User: The target is CcmA from Desulfosporosinus, an integral membrane protein involved in cell shape determination.

Target sequence: MNNHDVRIMGESSLSGGVYGKVKIMGSVWAQDDLEAEKIRVFGTAEFRSLKAGELKVAGTARFEGSLNVRMLDITGSVDALETIKAHEIKLYGSLTAKKEVIAEKFLAKGTFELSSLNANDVRIELADTCRVEEIGAENVKVGPISMFNLAFFGSSHKKSLRAGIIEADNIELSNTAAQTVKGIQVIIGPCCEIGTVEYQDSLKVHPGSTVKNPLKIK

Starting minibinder: MYTPEELKTIDTMKDRLKQSPNYNSEEVKEFLRRLDELREEGPGEEELFELLEEVEDYIDENS

Backbone model:
Amino acid sequence: MNNHDVRIMGESSLSGGVYGKVKIMGSVWAQDDLEAEKIRVFGTAEFRSLKAGELKVAGTARFEGSLNVRMLDITGSVDALETIKAHEIKLYGSLTAKKEVIAEKFLAKGTFELSSLNANDVRIELADTCRVEEIGAENVKVGPISMFNLAFFGSSHKKSLRAGIIEADNIELSNTAAQTVKGIQVIIGPCCEIGTVEYQDSLKVHPGSTVKNPLKIK
Amino acid sequence: MYTPEELKTIDTMKDRLKQSPNYNSEEVKEFLRRLDELREEGPGEEELFELLEEVEDYIDENS
């Protein structure tokens, strides 16, 4: 098997092809598409398209092409111009994606700006403002970060999810502004402003939240 | 000393450690102390790489 392990420091380019483990400190740009077992980015990296088992970004990574990984762990910053496909995405830092983000599991504790998110399970623990035009899923849960006292550092910054359409089987929202929510079982928790909710089985709305147009669908 | 980019990565990894479920553990406190010491002393990129890898490995094992 082709197990080219590479450890890069300083400023360098990286040839396209197939690698084993790639560790990047410093500044790297890929000359062509890459495939790897695992990539760790502690510095700054620019990629074309990437296929990998694992990608961990503690620094900054930018993708001009598509990103296809089993596991994407973002502690730093990722900017993607094309489609992201993963089995699991864990976002603790920042993610901006121009095209579709497709996953089985999407966990966000950082901030994001997305066009389209499709996953089986979406969990957003709000630590900052997040934006997405469309979410499609089986399960969506949005709430404030459960790590307790982050606000006691004096931040008065309002933390919310701003969405166009959220569609899933089971939906539980808080601190969310959305135009349309469509689900089977829908719970609108505190601090939400929703235009339309279409629901099949149940809708619960917290007294402090607003749903302009609740519609039961058979 | 370390570049602004390297300093940012150190700070980012400290934030990730503080978000871990066992943030009060002696292990996390020790990593935070080592990151702070390394940040101030700036012994070199090799030492930074090694510590960041240790931290990331710890996070993986305890997430």

Model: All structures and binding outcomes here are computed predictions, not experimental measurements.

User: The first step is E5K, in the binder's first helix. What happens?

Model: It is computed to be neutral and is not kept. Glu5 only grazes the target's Thr44, as does lysine, so the charge here seems to matter little.

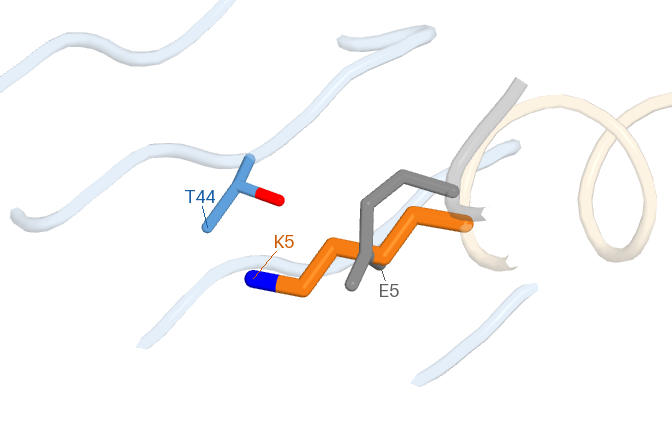
E5K beside target Thr44, with the old side chain in gray, the new one in orange and the target in blue. The close-ups each come from a single predicted structure, whose polar contacts are dashed; the text goes by what most predictions agree on, which may be fewer bonds.

User: What about R16W in the first helix, with E56Q in the third?

Model: The pair greatly underperforms the starting design in silico. Arg16 forms a salt bridge with the target's Asp73, hydrogen-bonds to its Thr75 and rests against its Tyr92. Tryptophan still touches the latter two and bonds to the Thr75 backbone, but loses the salt bridge. At position 56, a salt bridge to target Arg40 becomes a hydrogen bond. The binder also shifts, and this step alone cannot divide the blame.

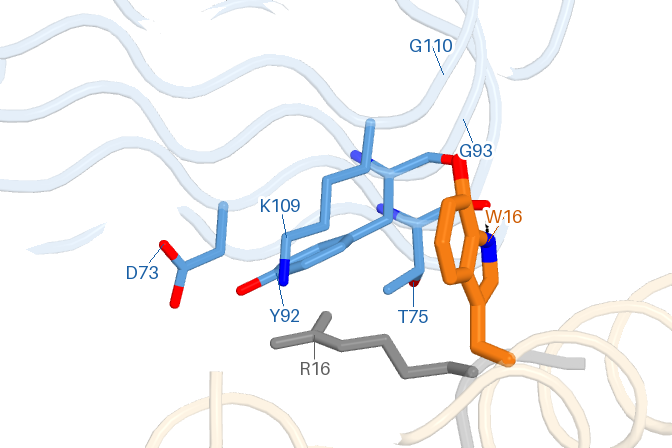
R16W among target residues including Asp73, Thr75 and Tyr92.

User: How does E56Y do alongside S63P, at the binder's C-terminus?

Model: The prediction is about level, so the starting design stays. Tyrosine gives up the salt bridge to the target's Arg40, but reaches its Ala58 and hydrogen-bonds to its Thr75, while binder Asp60 takes over Arg40. These exchanges may cancel out. Proline loses only a faint contact with target Lys90.

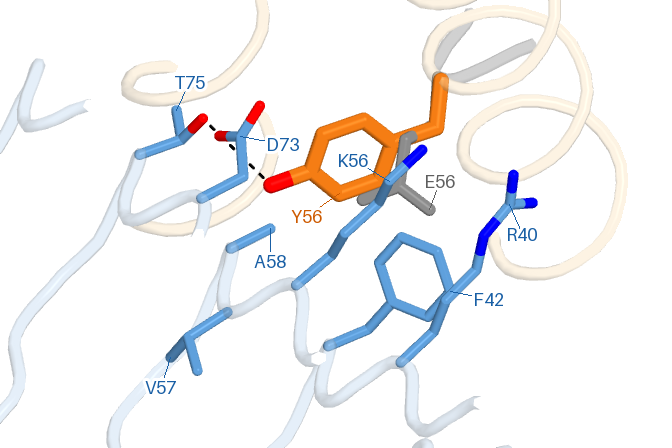
E56Y with nearby target residues, including Arg40, Phe42, Ala58 and Thr75.

User: And R16I alone?

Model: It is predicted to destabilize the complex severely. Isoleucine still touches the target's Thr75, but the hydrogen bond, the salt bridge to Asp73 and the contact with Tyr92 all disappear, and the binder moves. This suggests that the site needs arginine's long reach and charged tip.

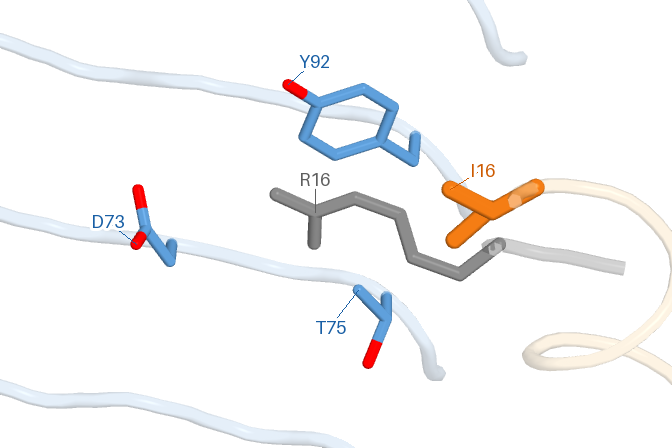
R16I facing target Asp73, Thr75 and Tyr92.

User: What does E56Q do by itself?

Model: It outperforms the start in silico and becomes the best design so far. Glutamine cannot form glutamate's salt bridge, but lies against the target's Arg40, Phe42 and Lys56. Binder Asp60 now pairs with that arginine and sits against that lysine, which may more than repay the loss. The result also points to R16W as the likely problem in the earlier pair.

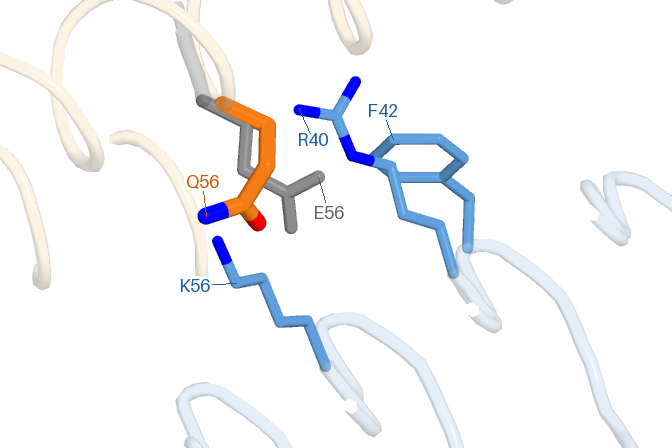
E56Q next to target Arg40, Phe42 and Lys56.

User: With Gln56 carried forward, what does M1G change?

Model: Essentially nothing in silico, and it is set aside. Neither methionine nor glycine makes lasting contact with the target from this terminal loop.

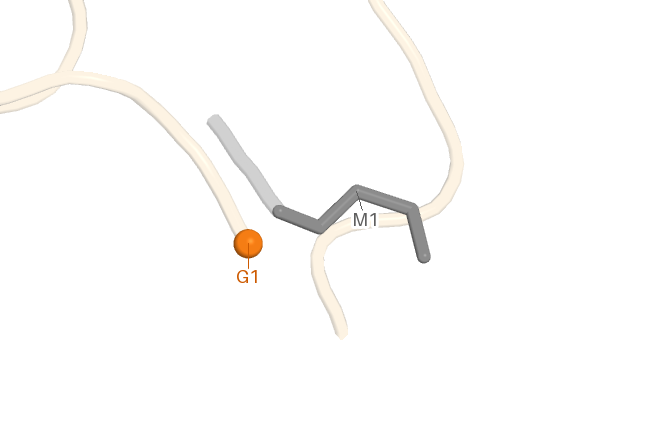
M1G, with no target residue near enough to draw.

User: Suppose the next step is Q56R.

Model: That is computed to be highly unfavorable. The binder can no longer be placed reliably, so there are no new contacts to read. Gln56 lies by the target's Arg40 and Lys56, and another positive charge there would plausibly be repelled.

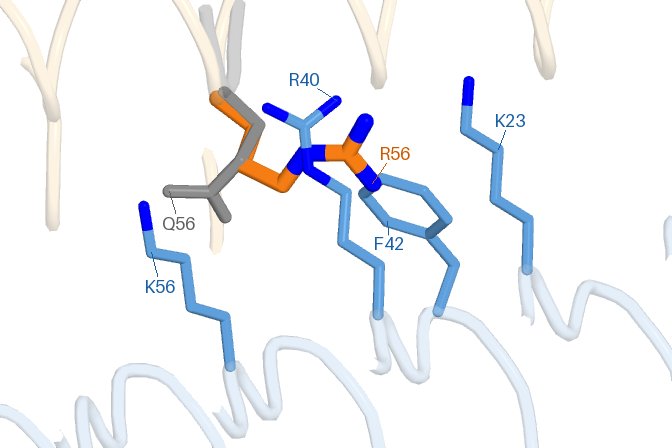
Q56R laid onto the earlier design's pose, near target Lys23, Arg40, Phe42 and Lys56.

User: Back in the first helix, how does T9E fare?

Model: It falls far below the best design so far in silico. Thr9 hydrogen-bonds to the backbone of the target's Phe42 and fits against that residue and Ala58. With glutamate, no dependable binding arrangement emerges. A longer, charged side chain is probably hard to accommodate on this close, largely nonpolar patch.

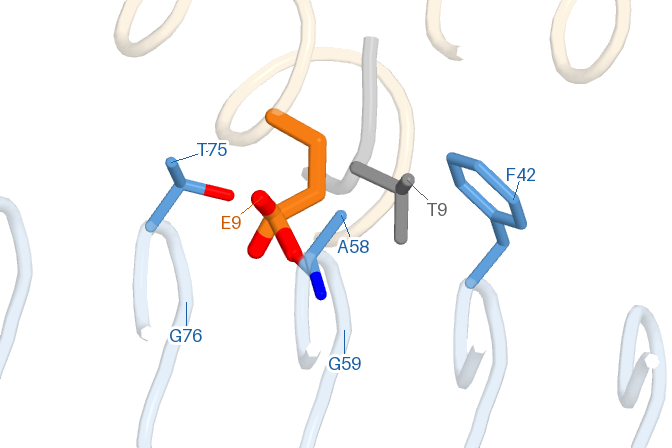
T9E with surrounding target residues, including Phe42, Ala58 and Thr75.

User: What about L52I and Q56M, both in the third helix?

Model: Together they are computed to be neutral, and neither is kept. Leu52 touches the target's Met25 and Phe42, whereas isoleucine retains only Phe42. Methionine at 56 leaves the target's Arg40 and reaches its Ala58. The binder shifts, and its Thr9 switches its hydrogen bond to the Ala58 backbone. Contacts seem to be rearranged without net gain.

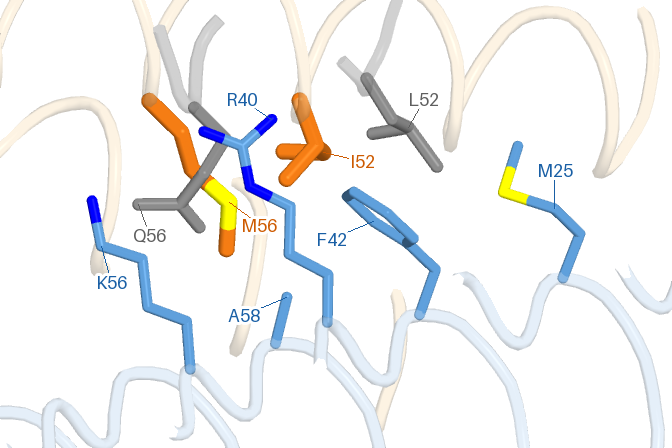
L52I and Q56M with target Met25, Arg40, Phe42, Lys56 and Ala58.

User: And E45Y, earlier in that helix?

Model: It is predicted to destabilize the complex. Glu45 only brushes the target's Met9, while tyrosine settles against it. The contacts do not explain the decline, but they show that added contact need not improve a design.

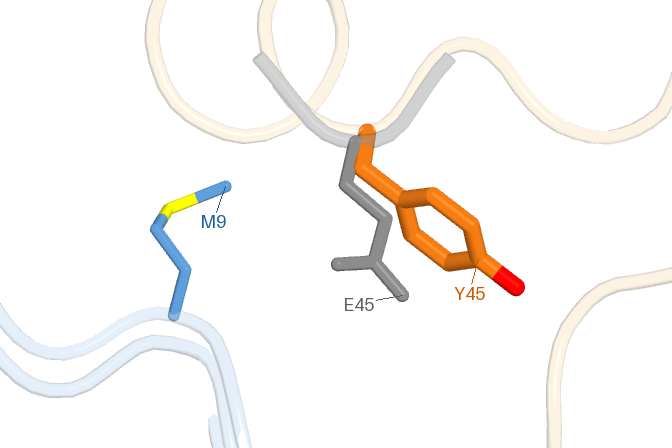
E45Y beside target Met9.

User: What happens with Q19E in the first helix plus F49A in the third?

Model: The pair is predicted to stabilize the complex and gives the new best design so far. Gln19 hardly reaches the target's Tyr92 and Lys109, but glutamate forms a salt bridge with that lysine. Phe49 spreads over the target's Arg7, Met9, Lys23, Met25 and Phe42, and alanine keeps only the last two.

The binder resettles: its Thr12 meets target Thr75 and Tyr92, its Leu52 moves to target Ala58, and its Thr9 and Thr12 lose their hydrogen bonds to the target backbone. The gain could come from the new charge pair, from the room alanine leaves, or from both.

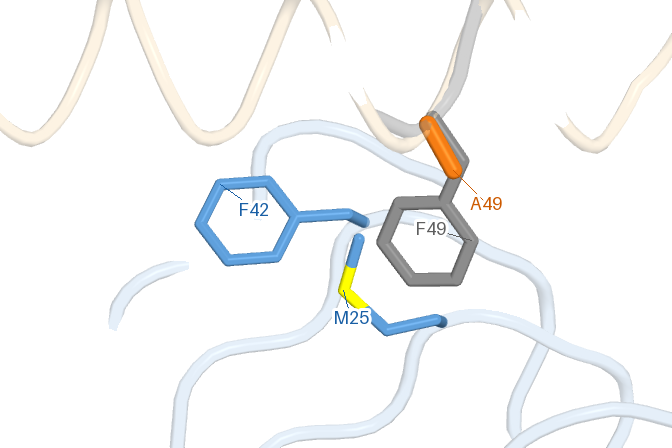
F49A by target Met25 and Phe42, with the old binder laid onto the new pose.

User: Building on that design, what does L52Y do?

Model: It underperforms by a wide margin in silico. Leu52 now rests against the target's Ala58, and tyrosine keeps that contact while adding Phe42. The contacts alone do not account for the drop, though the large ring and its hydroxyl may fit poorly where an aliphatic side chain sits comfortably.

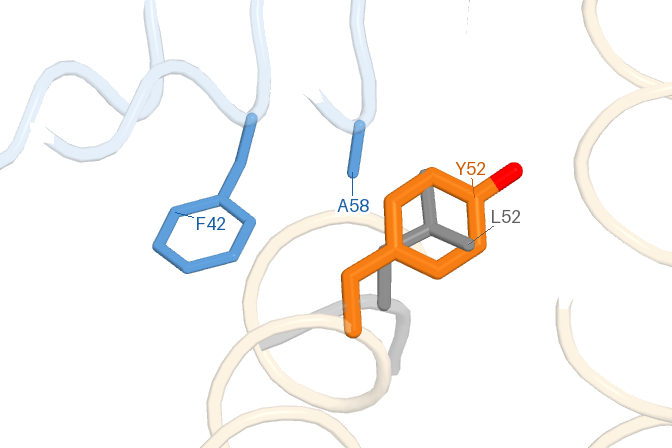
L52Y near target Phe42 and Ala58.

User: How about K14M in the first helix, with N24E in a loop?

Model: Predicted binding is about the same, so neither is adopted. Both positions lack steady target contacts before and after. A hydrogen bond appears between binder Glu5 and target Ser77, with no evident benefit.

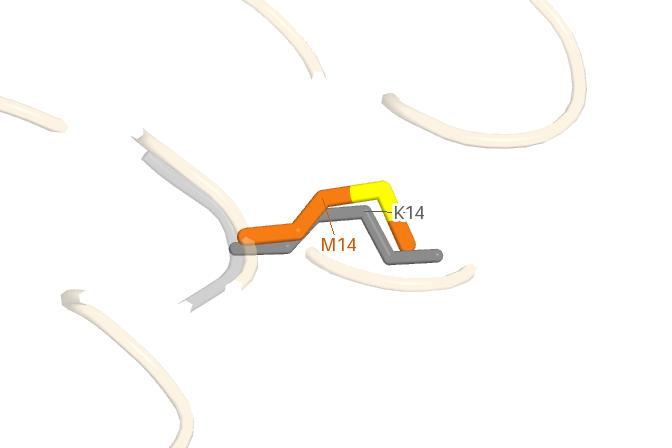
K14M, with no target residue within drawing range.

User: What comes of combining R16N with E53Q, in the third helix?

Model: This is computed to be strongly unfavorable, and the binder's placement becomes uncertain. Before the change, Arg16 pairs with target Asp73, while Glu53 forms salt bridges with the target's Arg7 and Lys23 and lies across its Met25 and Phe42. Neutral amides cannot replace those charge pairs. Since the other replacements of Arg16 also fare badly, R16N might be enough to explain the loss, and the cost of E53Q is unknown.

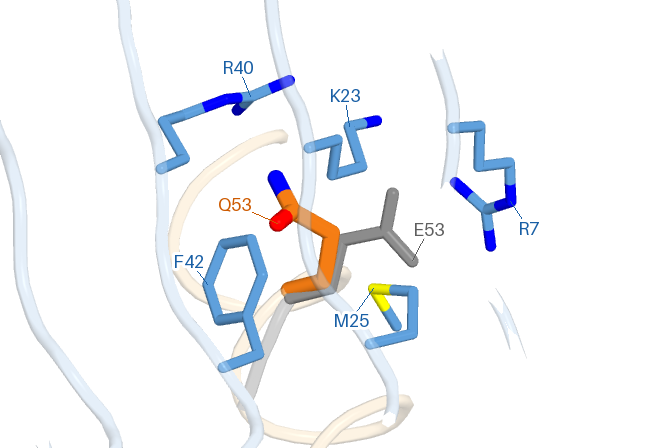
E53Q laid onto the earlier design's pose, with target Arg7, Lys23, Met25, Arg40 and Phe42.

User: And A49Y?

Model: It comes out even in silico, so alanine stays. Tyrosine keeps the contacts with the target's Met25 and Phe42 and adds its Gly43, while binder Glu53 trades a salt bridge with target Arg7 for one with Arg40. A large ring is evidently tolerated, which argues against small size alone explaining the earlier gain.

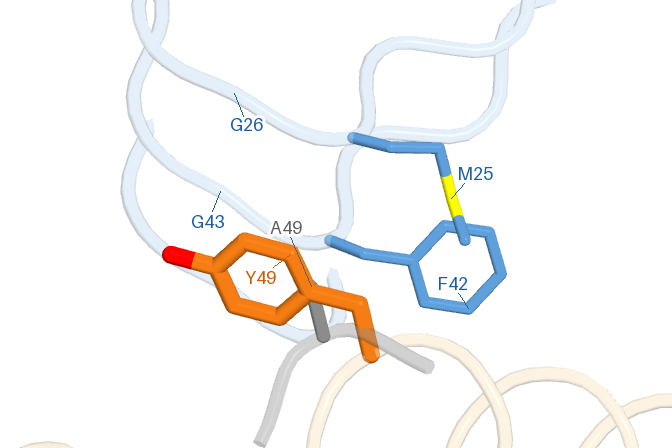
A49Y with target Met25, Gly26, Phe42 and Gly43.

User: Which design is best overall?

Model: The one carrying Q19E, F49A and E56Q. It far outperforms the start in silico, and its interface is predicted with confidence.

Final sequence: MYTPEELKTIDTMKDRLKESPNYNSEEVKEFLRRLDELREEGPGEEELAELLEEVQDYIDENS

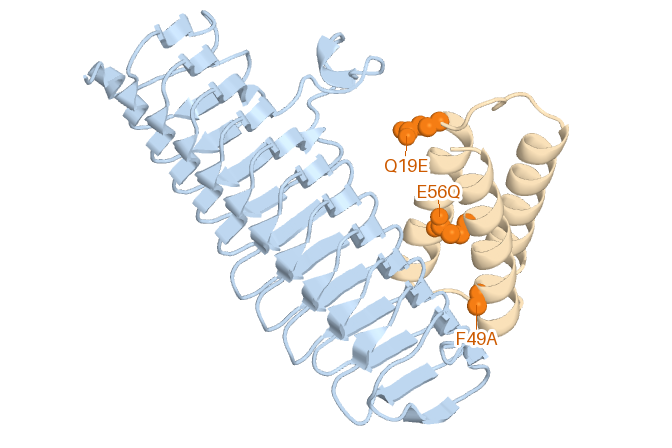
The final complex, with the target in pale blue, the binder in pale orange and the side chains changed by Q19E, F49A and E56Q as orange spheres.

User: So what does this target want from a binder?

Model: The predictions favor two helices that cover the target's Met25, Phe42, Ala58, Thr75 and Tyr92 and complement the surrounding charges. On the binder's first helix, Arg16 has the strongest support, pairing with target Asp73. Thr12 and Met13 sit against target Thr75, and Glu19 reaches target Lys109, though its benefit is seen only together with F49A.

On the third helix, the favored design presents acidic Glu53, Asp57 and Asp60 to the target's basic Arg7, Lys23, Arg40 and Lys56. Binder position 56 does well with neutral glutamine, and methionine is comparable alongside L52I. Position 52 appears to suit an aliphatic side chain, while 49 accepts alanine or tyrosine.

The predictions argue against replacing Arg16, and against arginine at 56, glutamate at 9 or tyrosine at 45 or 52. They reward well-matched charges and a comfortable fit more than extra bulk.